Researcher: The target is a WYL domain-containing protein from Hyphomicrobiales.

Target sequence: MTAERLKRAILDRRCLTAWYRGTERRFALHALGLKADGTPAAFAFQYGGGTTTNLPARGEWRCFDLDQLADIQQNGDRWRTPPNYNLARQTCLAEILLSIPER

Starting minibinder: QNKIVVKPGALEDFYRSVARALRSPRAWRAYRRFRRERRRGRLGRYDPARDRLRVDAAAFFAFGDAALAAMGVSPERSERLWRRFLLRRRR

Here is the predicted structure of the unmutated complex.
Amino acid sequence: MTAERLKRAILDRRCLTAWYRGTERRFALHALGLKADGTPAAFAFQYGGGTTTNLPARGEWRCFDLDQLADIQQNGDRWRTPPNYNLARQTCLAEILLSIPER
Amino acid sequence: QNKIVVKPGALEDFYRSVARALRSPRAWRAYRRFRRERRRGRLGRYDPARDRLRVDAAAFFAFGDAALAAMGVSPERSERLWRRFLLRRRR
């Protein structure tokens, strides 16, 4: 179930809704991998939902620990890859296992 | 066509471990076919400096599902193995 949702999101470029650290987040998953400490994580563009700090209107890149994402569901929101998507400069993932290609 | 980038060494290790666990000539033939197709560039565009393989997303998952089926992996076990690969944990 969870693996199939991640597979479909990557395959079809489908945005996700999930709970993370007490708030609902809407985001486009762009990379999966491991943080430097080996924690599985998602490098994702959050364009909606709450945060412990304010979310900029245009959205912001986030590093989500995968085991803290709950109730993951696809939504019908438009997929976006902002022009600042850059796997060489991101600091979320030390090892990238799977990603959307850069432009 | 939607593209994705995969670290093929990690994917190769995934298929090798499945073939080793199944301990059958059929599973080892499927694994060797994957390696051959990868090395011949038939799985997508490979960047050796970064160890990155750019592939069509639908073809990648269809190839992976077909490879596991050819190894004799049930659909239920295939789901668990894909989950392990996508949500891989290190200590």

Modeller: All structures and binding effects here are computed predictions, not experimental measurements.

Researcher: The first round is Leu87Gln, in the binder's tail loop, where the leucine rests on the target's Leu6 and Leu66. What happens?

Modeller: Predicted binding is reduced, and the starting design remains the parent. The variant has no reliable placement on the target. A polar amide is probably a poor partner for two leucines.

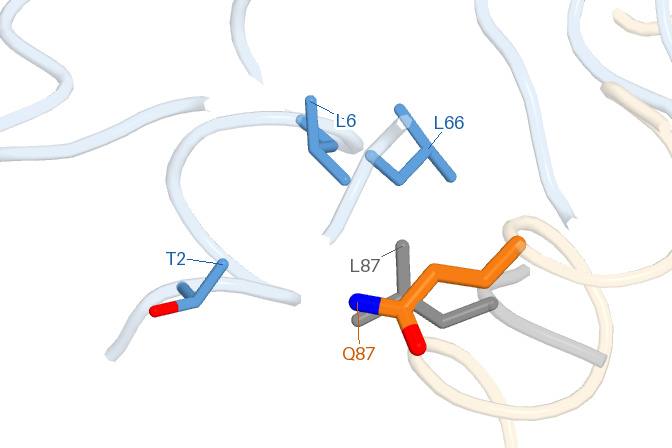
Leu87Gln is overlaid on the parent's pose by target Leu6 and Leu66, with the old side chain gray, the new one orange and target residues blue. Here and below, any dashes link polar atoms that lie close in one sampled model; some don't hold up in repeat predictions, and the text doesn't count them.

Researcher: What about Arg88Pro next door? The arginine only grazes target Leu34, Pro40 and Leu97.

Modeller: That is expected to help, and it becomes the parent. Pro88 settles against Leu34. The binder's tail also shifts: Arg90 leaves Leu34 to pack and hydrogen-bond with target Thr39, while Arg89 loses its packing on Pro40 and its salt bridge to target Asp67. Proline may suit this nonpolar patch and stiffen the loop.

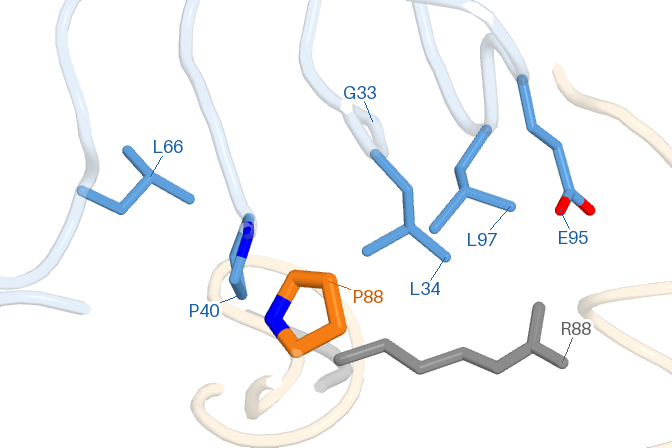
Arg88Pro is shown with target Leu34, Pro40 and Leu97.

Researcher: Phe61, in the binder's third helix, lies against target Lys7, Ile10 and Leu11. How does Phe61Ile fare?

Modeller: It is a poorer predicted binder and is dropped. Ile61 reaches only Leu11. Other contacts rearrange, with binder Ile4 moving from Ile10 to Leu11 and binder Leu87 from Leu6 to Pro40. The broad ring seems to cover this target helix better than a short, branched side chain.

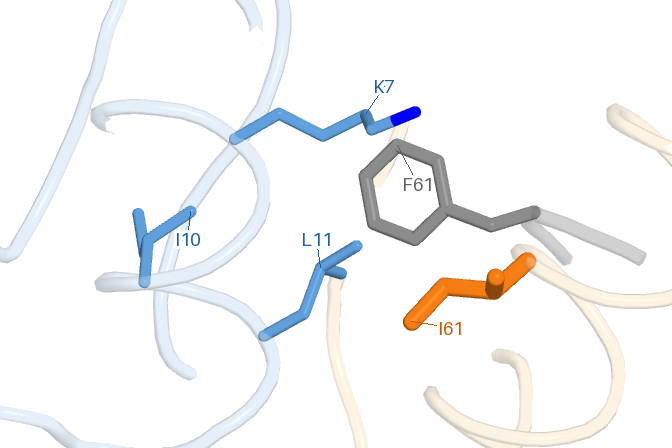
Phe61Ile is shown with target Lys7, Ile10 and Leu11.

Researcher: And Ala57Thr, in the same binder helix? The alanine sits against target Leu11.

Modeller: By the model it is far less likely to bind, so the alanine stays. No dependable pose emerges. There may be room for little more than a methyl group, and threonine is also less comfortable in a helix.

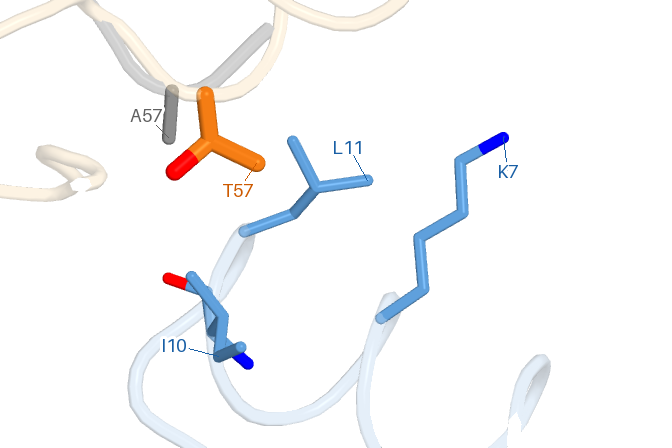
Ala57Thr is superimposed on the parent's pose near target Lys7, Ile10 and Leu11.

Researcher: Next is Phe60Ile + Arg83Phe + Arg89Leu. The binder's helical Phe60 brushes target Leu98, helical Arg83 packs against Ala3, and Arg89 in the tail skims Pro40.

Modeller: Predicted binding falls sharply, and the parent is unchanged. The model cannot place this variant with confidence, and the blame cannot be divided among the swaps.

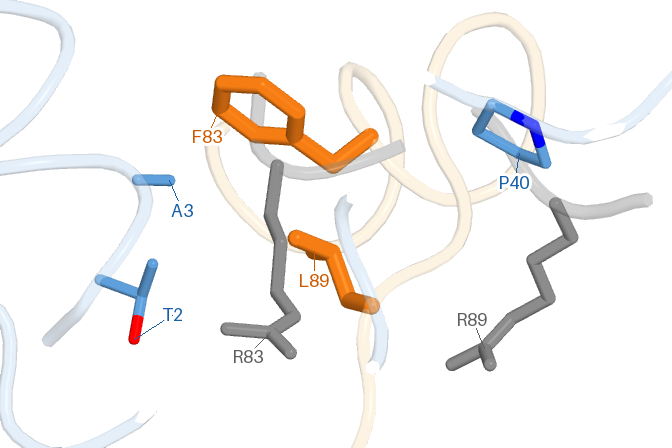
Arg83Phe and Arg89Leu are overlaid on the parent's pose with target Thr2, Ala3 and Pro40.

Researcher: How about Val5Ala + Lys7Glu + Phe85Tyr? Val5, in the binder's first strand, pairs backbones with target Ser99 and touches Pro101. Binder Lys7, just beyond the strand, pairs with the backbone of target Leu97, which binder Phe85 grazes.

Modeller: The combination is expected to hurt badly and is discarded. Its pose is uncertain. Alanine favors strands less than valine, and glutamate could repel nearby target Glu95, but neither effect is isolated here.

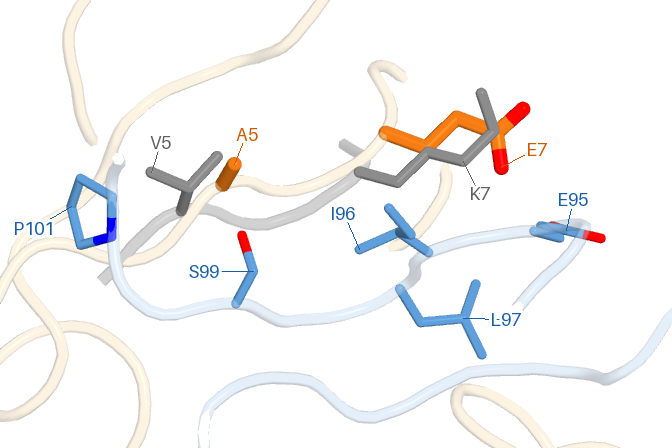
Val5Ala and Lys7Glu are shown with target Glu95, Leu97, Ser99 and Pro101.

Researcher: What does Val6Tyr do? That valine, also in the binder's first strand, packs against target Leu98.

Modeller: It gives a much poorer predicted binder, so valine is retained. No convincing complex forms in the model. Tyrosine may be too bulky to fit where the two chains pair their backbones.

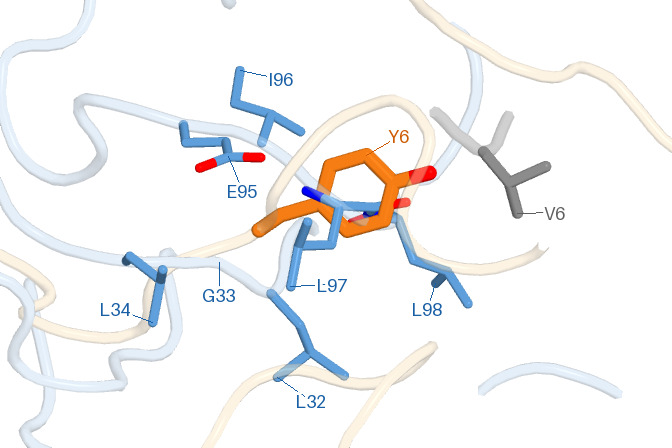
Val6Tyr is laid over the parent's pose near target Ile96, Leu97 and Leu98.

Researcher: Consider Lys7Leu + Phe61Ala + Pro88Ile. In the parent, binder Lys7 bonds to the backbone of target Leu97, Phe61 covers target Lys7, Ile10 and Leu11, and Pro88 meets Leu34.

Modeller: Predicted binding is greatly reduced, and none of these is kept. The placement is unreliable. Losing the Phe61 ring is a plausible contributor, given the isoleucine result, though the other swaps could matter as much.

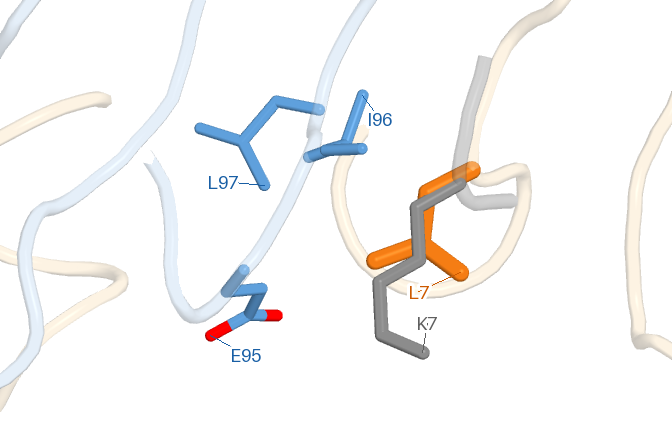
Lys7Leu is shown with target Glu95, Ile96 and Leu97.

Researcher: Then Gly9Ser, in the binder's first helix, where the glycine has no consistent contact with the target?

Modeller: The model rates it more likely to bind, making it the new parent. Ser9 makes no lasting contact either, and binder Glu79 loses a hydrogen bond to the backbone of target Met1. The contacts don't explain the gain; serine might steady the binder's own helix.

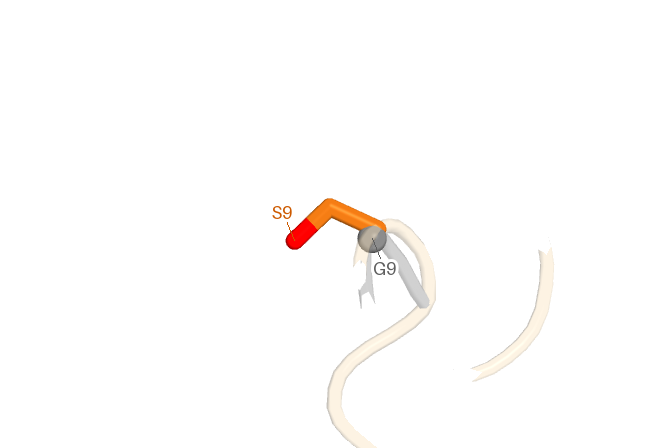
Gly9Ser is shown with no target residue close enough to draw.

Researcher: What does Leu87Gln do in this parent, where the leucine contacts target Met1, Leu6 and Leu66?

Modeller: It is expected to hurt, and leucine stays. Gln87 only skims target Thr2 and Leu66. Binder Phe61 also slips off Ile10, and binder Asp65 loses its salt bridge to target Lys7. Again the patch appears to prefer a hydrocarbon side chain.

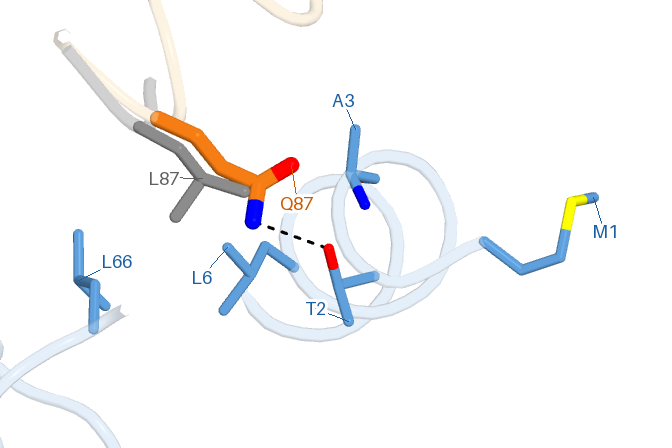
Leu87Gln is shown with target Met1, Thr2, Leu6 and Leu66.

Researcher: Now Arg83Gly, in the binder's fourth helix. At this stage the arginine just brushes target Met1 and Ala3.

Modeller: Predicted binding is improved, and the swap is carried forward. Gly83 hardly touches Ala3, but binder Pro88 gains packing against target Leu34 and Leu97. Glycine may give the end of the helix freedom to seat the tail more closely.

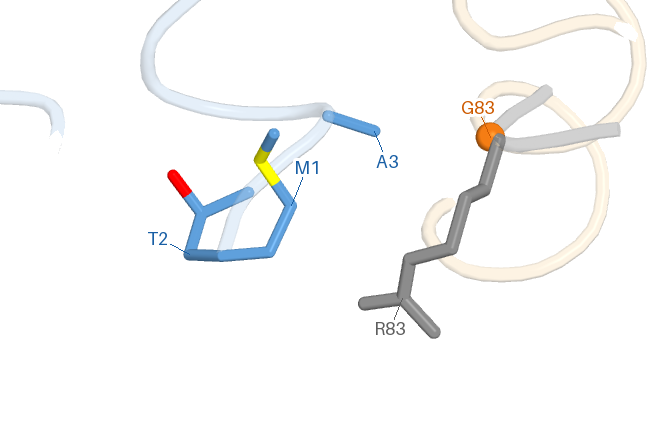
Arg83Gly is shown with target Met1, Thr2 and Ala3.

Researcher: And Leu87Gln with that glycine in place? The leucine lies on target Leu6 and Leu66.

Modeller: This too is a poorer predicted binder, and the parent stands. Here Gln87 does pack against target Thr2, Leu6 and Leu66. Reaching the patch is apparently not enough, perhaps because covering an amide with nonpolar groups costs it hydrogen bonds to water.

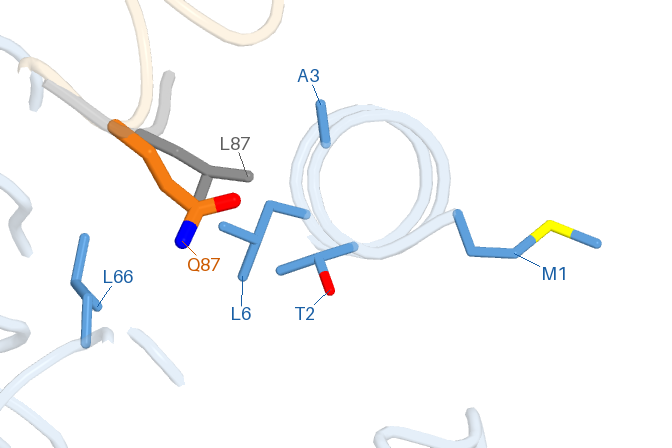
Leu87Gln is shown with target Thr2, Ala3, Leu6 and Leu66.

Researcher: What about Asn2Gly, in the binder's opening loop? The asparagine hydrogen-bonds to the backbone of target Leu11 and leans on Arg13.

Modeller: Predicted binding is essentially unchanged, so the parent keeps asparagine. Gly2 lacks the hydrogen bond and only grazes Arg13, and binder Leu87 loses touch with Leu66. The asparagine's contacts seem to contribute little.

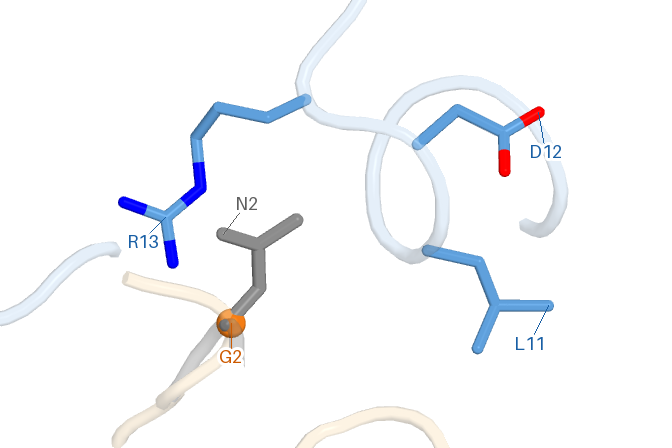
Asn2Gly is shown with target Leu11, Asp12 and Arg13.

Researcher: Ile4, in the binder's first strand, packs against target Ile10. How does Ile4Phe compare?

Modeller: It is far less likely to bind, by the model, and is set aside. Phe4 lies against target Leu11 and Leu98 instead. Binder Lys3 comes away from Pro101, and the salt bridge from Asp65 to target Lys7 is lost. The ring probably fits this space less well than isoleucine, whose branching also suits a strand.

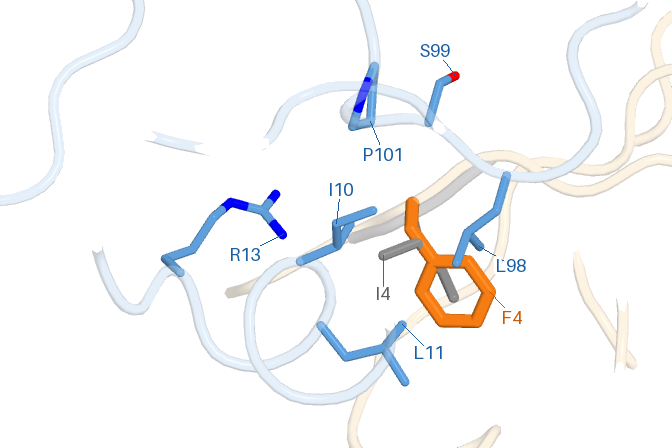
Ile4Phe is shown with target Ile10, Leu11, Leu98 and Pro101.

Researcher: And Leu87Ile, replacing the binder leucine that sits on target Leu6 and Leu66?

Modeller: Predicted binding stays about level, and the parent is retained. Ile87 keeps those partners and also reaches target Thr2 and Ala3. Taken with glutamine, this suggests that nonpolar character matters more here than exact shape.

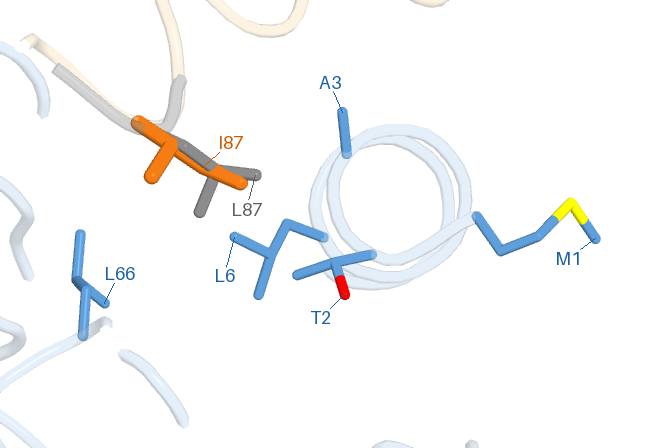
Leu87Ile is shown with target Thr2, Ala3, Leu6 and Leu66.

Researcher: Take Phe34Glu + Arg38Val + Ala58Arg. Phe34 and Arg38, in the binder's second helix, make no regular target contact, and Ala58, in the third, brushes target Leu11.

Modeller: This is a much better predicted binder and takes over as the parent. Glu34 and Val38 remain clear of the target, and Arg58 only grazes Leu11. Binder Lys3 loses its packing on Pro101, and Asp65 its bridge to target Lys7, so the contacts don't account for the gain. An effect on the binder's own fold is possible, but no single swap can be credited.

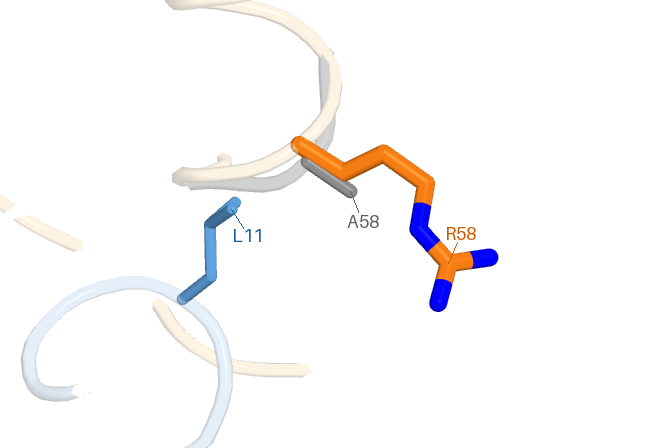
Ala58Arg is shown with target Leu11.

Researcher: What about Phe85Tyr alone? In the binder's fourth helix, that ring lightly touches target Leu97 and Leu98.

Modeller: It is expected to hurt and is not adopted. Tyr85 does form a hydrogen bond to the backbone of Leu97, but that may not repay the cost of bringing a hydroxyl into nonpolar surroundings.

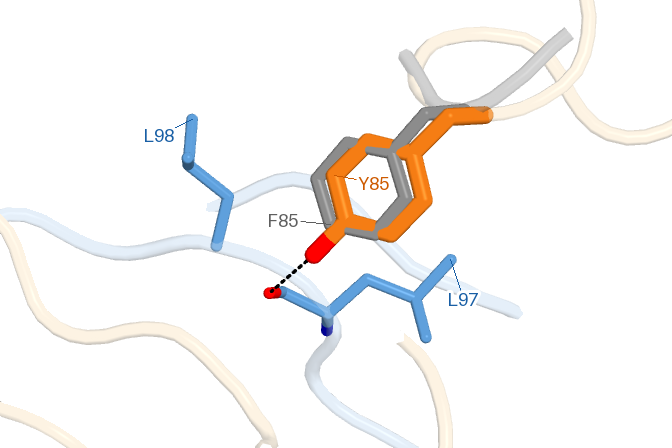
Phe85Tyr is shown with target Leu97 and Leu98.

Researcher: Which design is best overall?

Modeller: The one carrying Gly9Ser + Phe34Glu + Arg38Val + Ala58Arg + Arg83Gly + Arg88Pro. Its predicted binding is far better than the starting design's, and its modelled interface is confident.

Final sequence: QNKIVVKPSALEDFYRSVARALRSPRAWRAYRRERREVRRGRLGRYDPARDRLRVDARAFFAFGDAALAAMGVSPERSERLWGRFLLPRRR

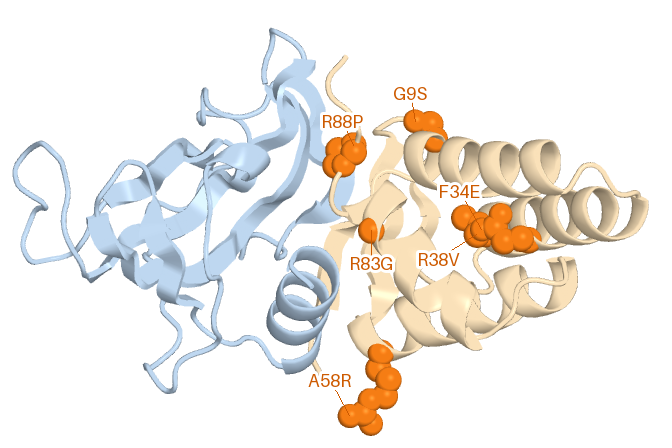
The final complex has the target in pale blue, the binder in pale orange and the side chains that differ from the start as orange spheres.

Researcher: So what does this target want from a binder?

Modeller: The predictions favor a binder strand running along the target's own, with Val5 and Lys7 pairing backbones with target Ser99 and Leu97. Compact, branched Ile4 and Val6 pack against target Ile10 and Leu98, and aromatic replacements at either position are strongly disfavored. Against the target's first helix, the model prefers a small Ala57 on Leu11 and a broad Phe61 across Lys7 and Leu11.

In the binder's tail, it favors leucine or isoleucine at 87 for target Leu6 and Leu66, and proline at 88 for Leu34, Pro40 and Leu97, with glycine upstream at 83. The final model also has salt bridges from binder Glu79, Arg90 and Arg91 to target Lys7, Asp67 and Glu95 respectively, though no swap tests those binder positions.

The predictions argue against glutamine at 87, threonine at 57, isoleucine at 61 and tyrosine at 85, even with its extra hydrogen bond. They also reward some changes that scarcely touch the target, so the rest of the binder deserves attention too.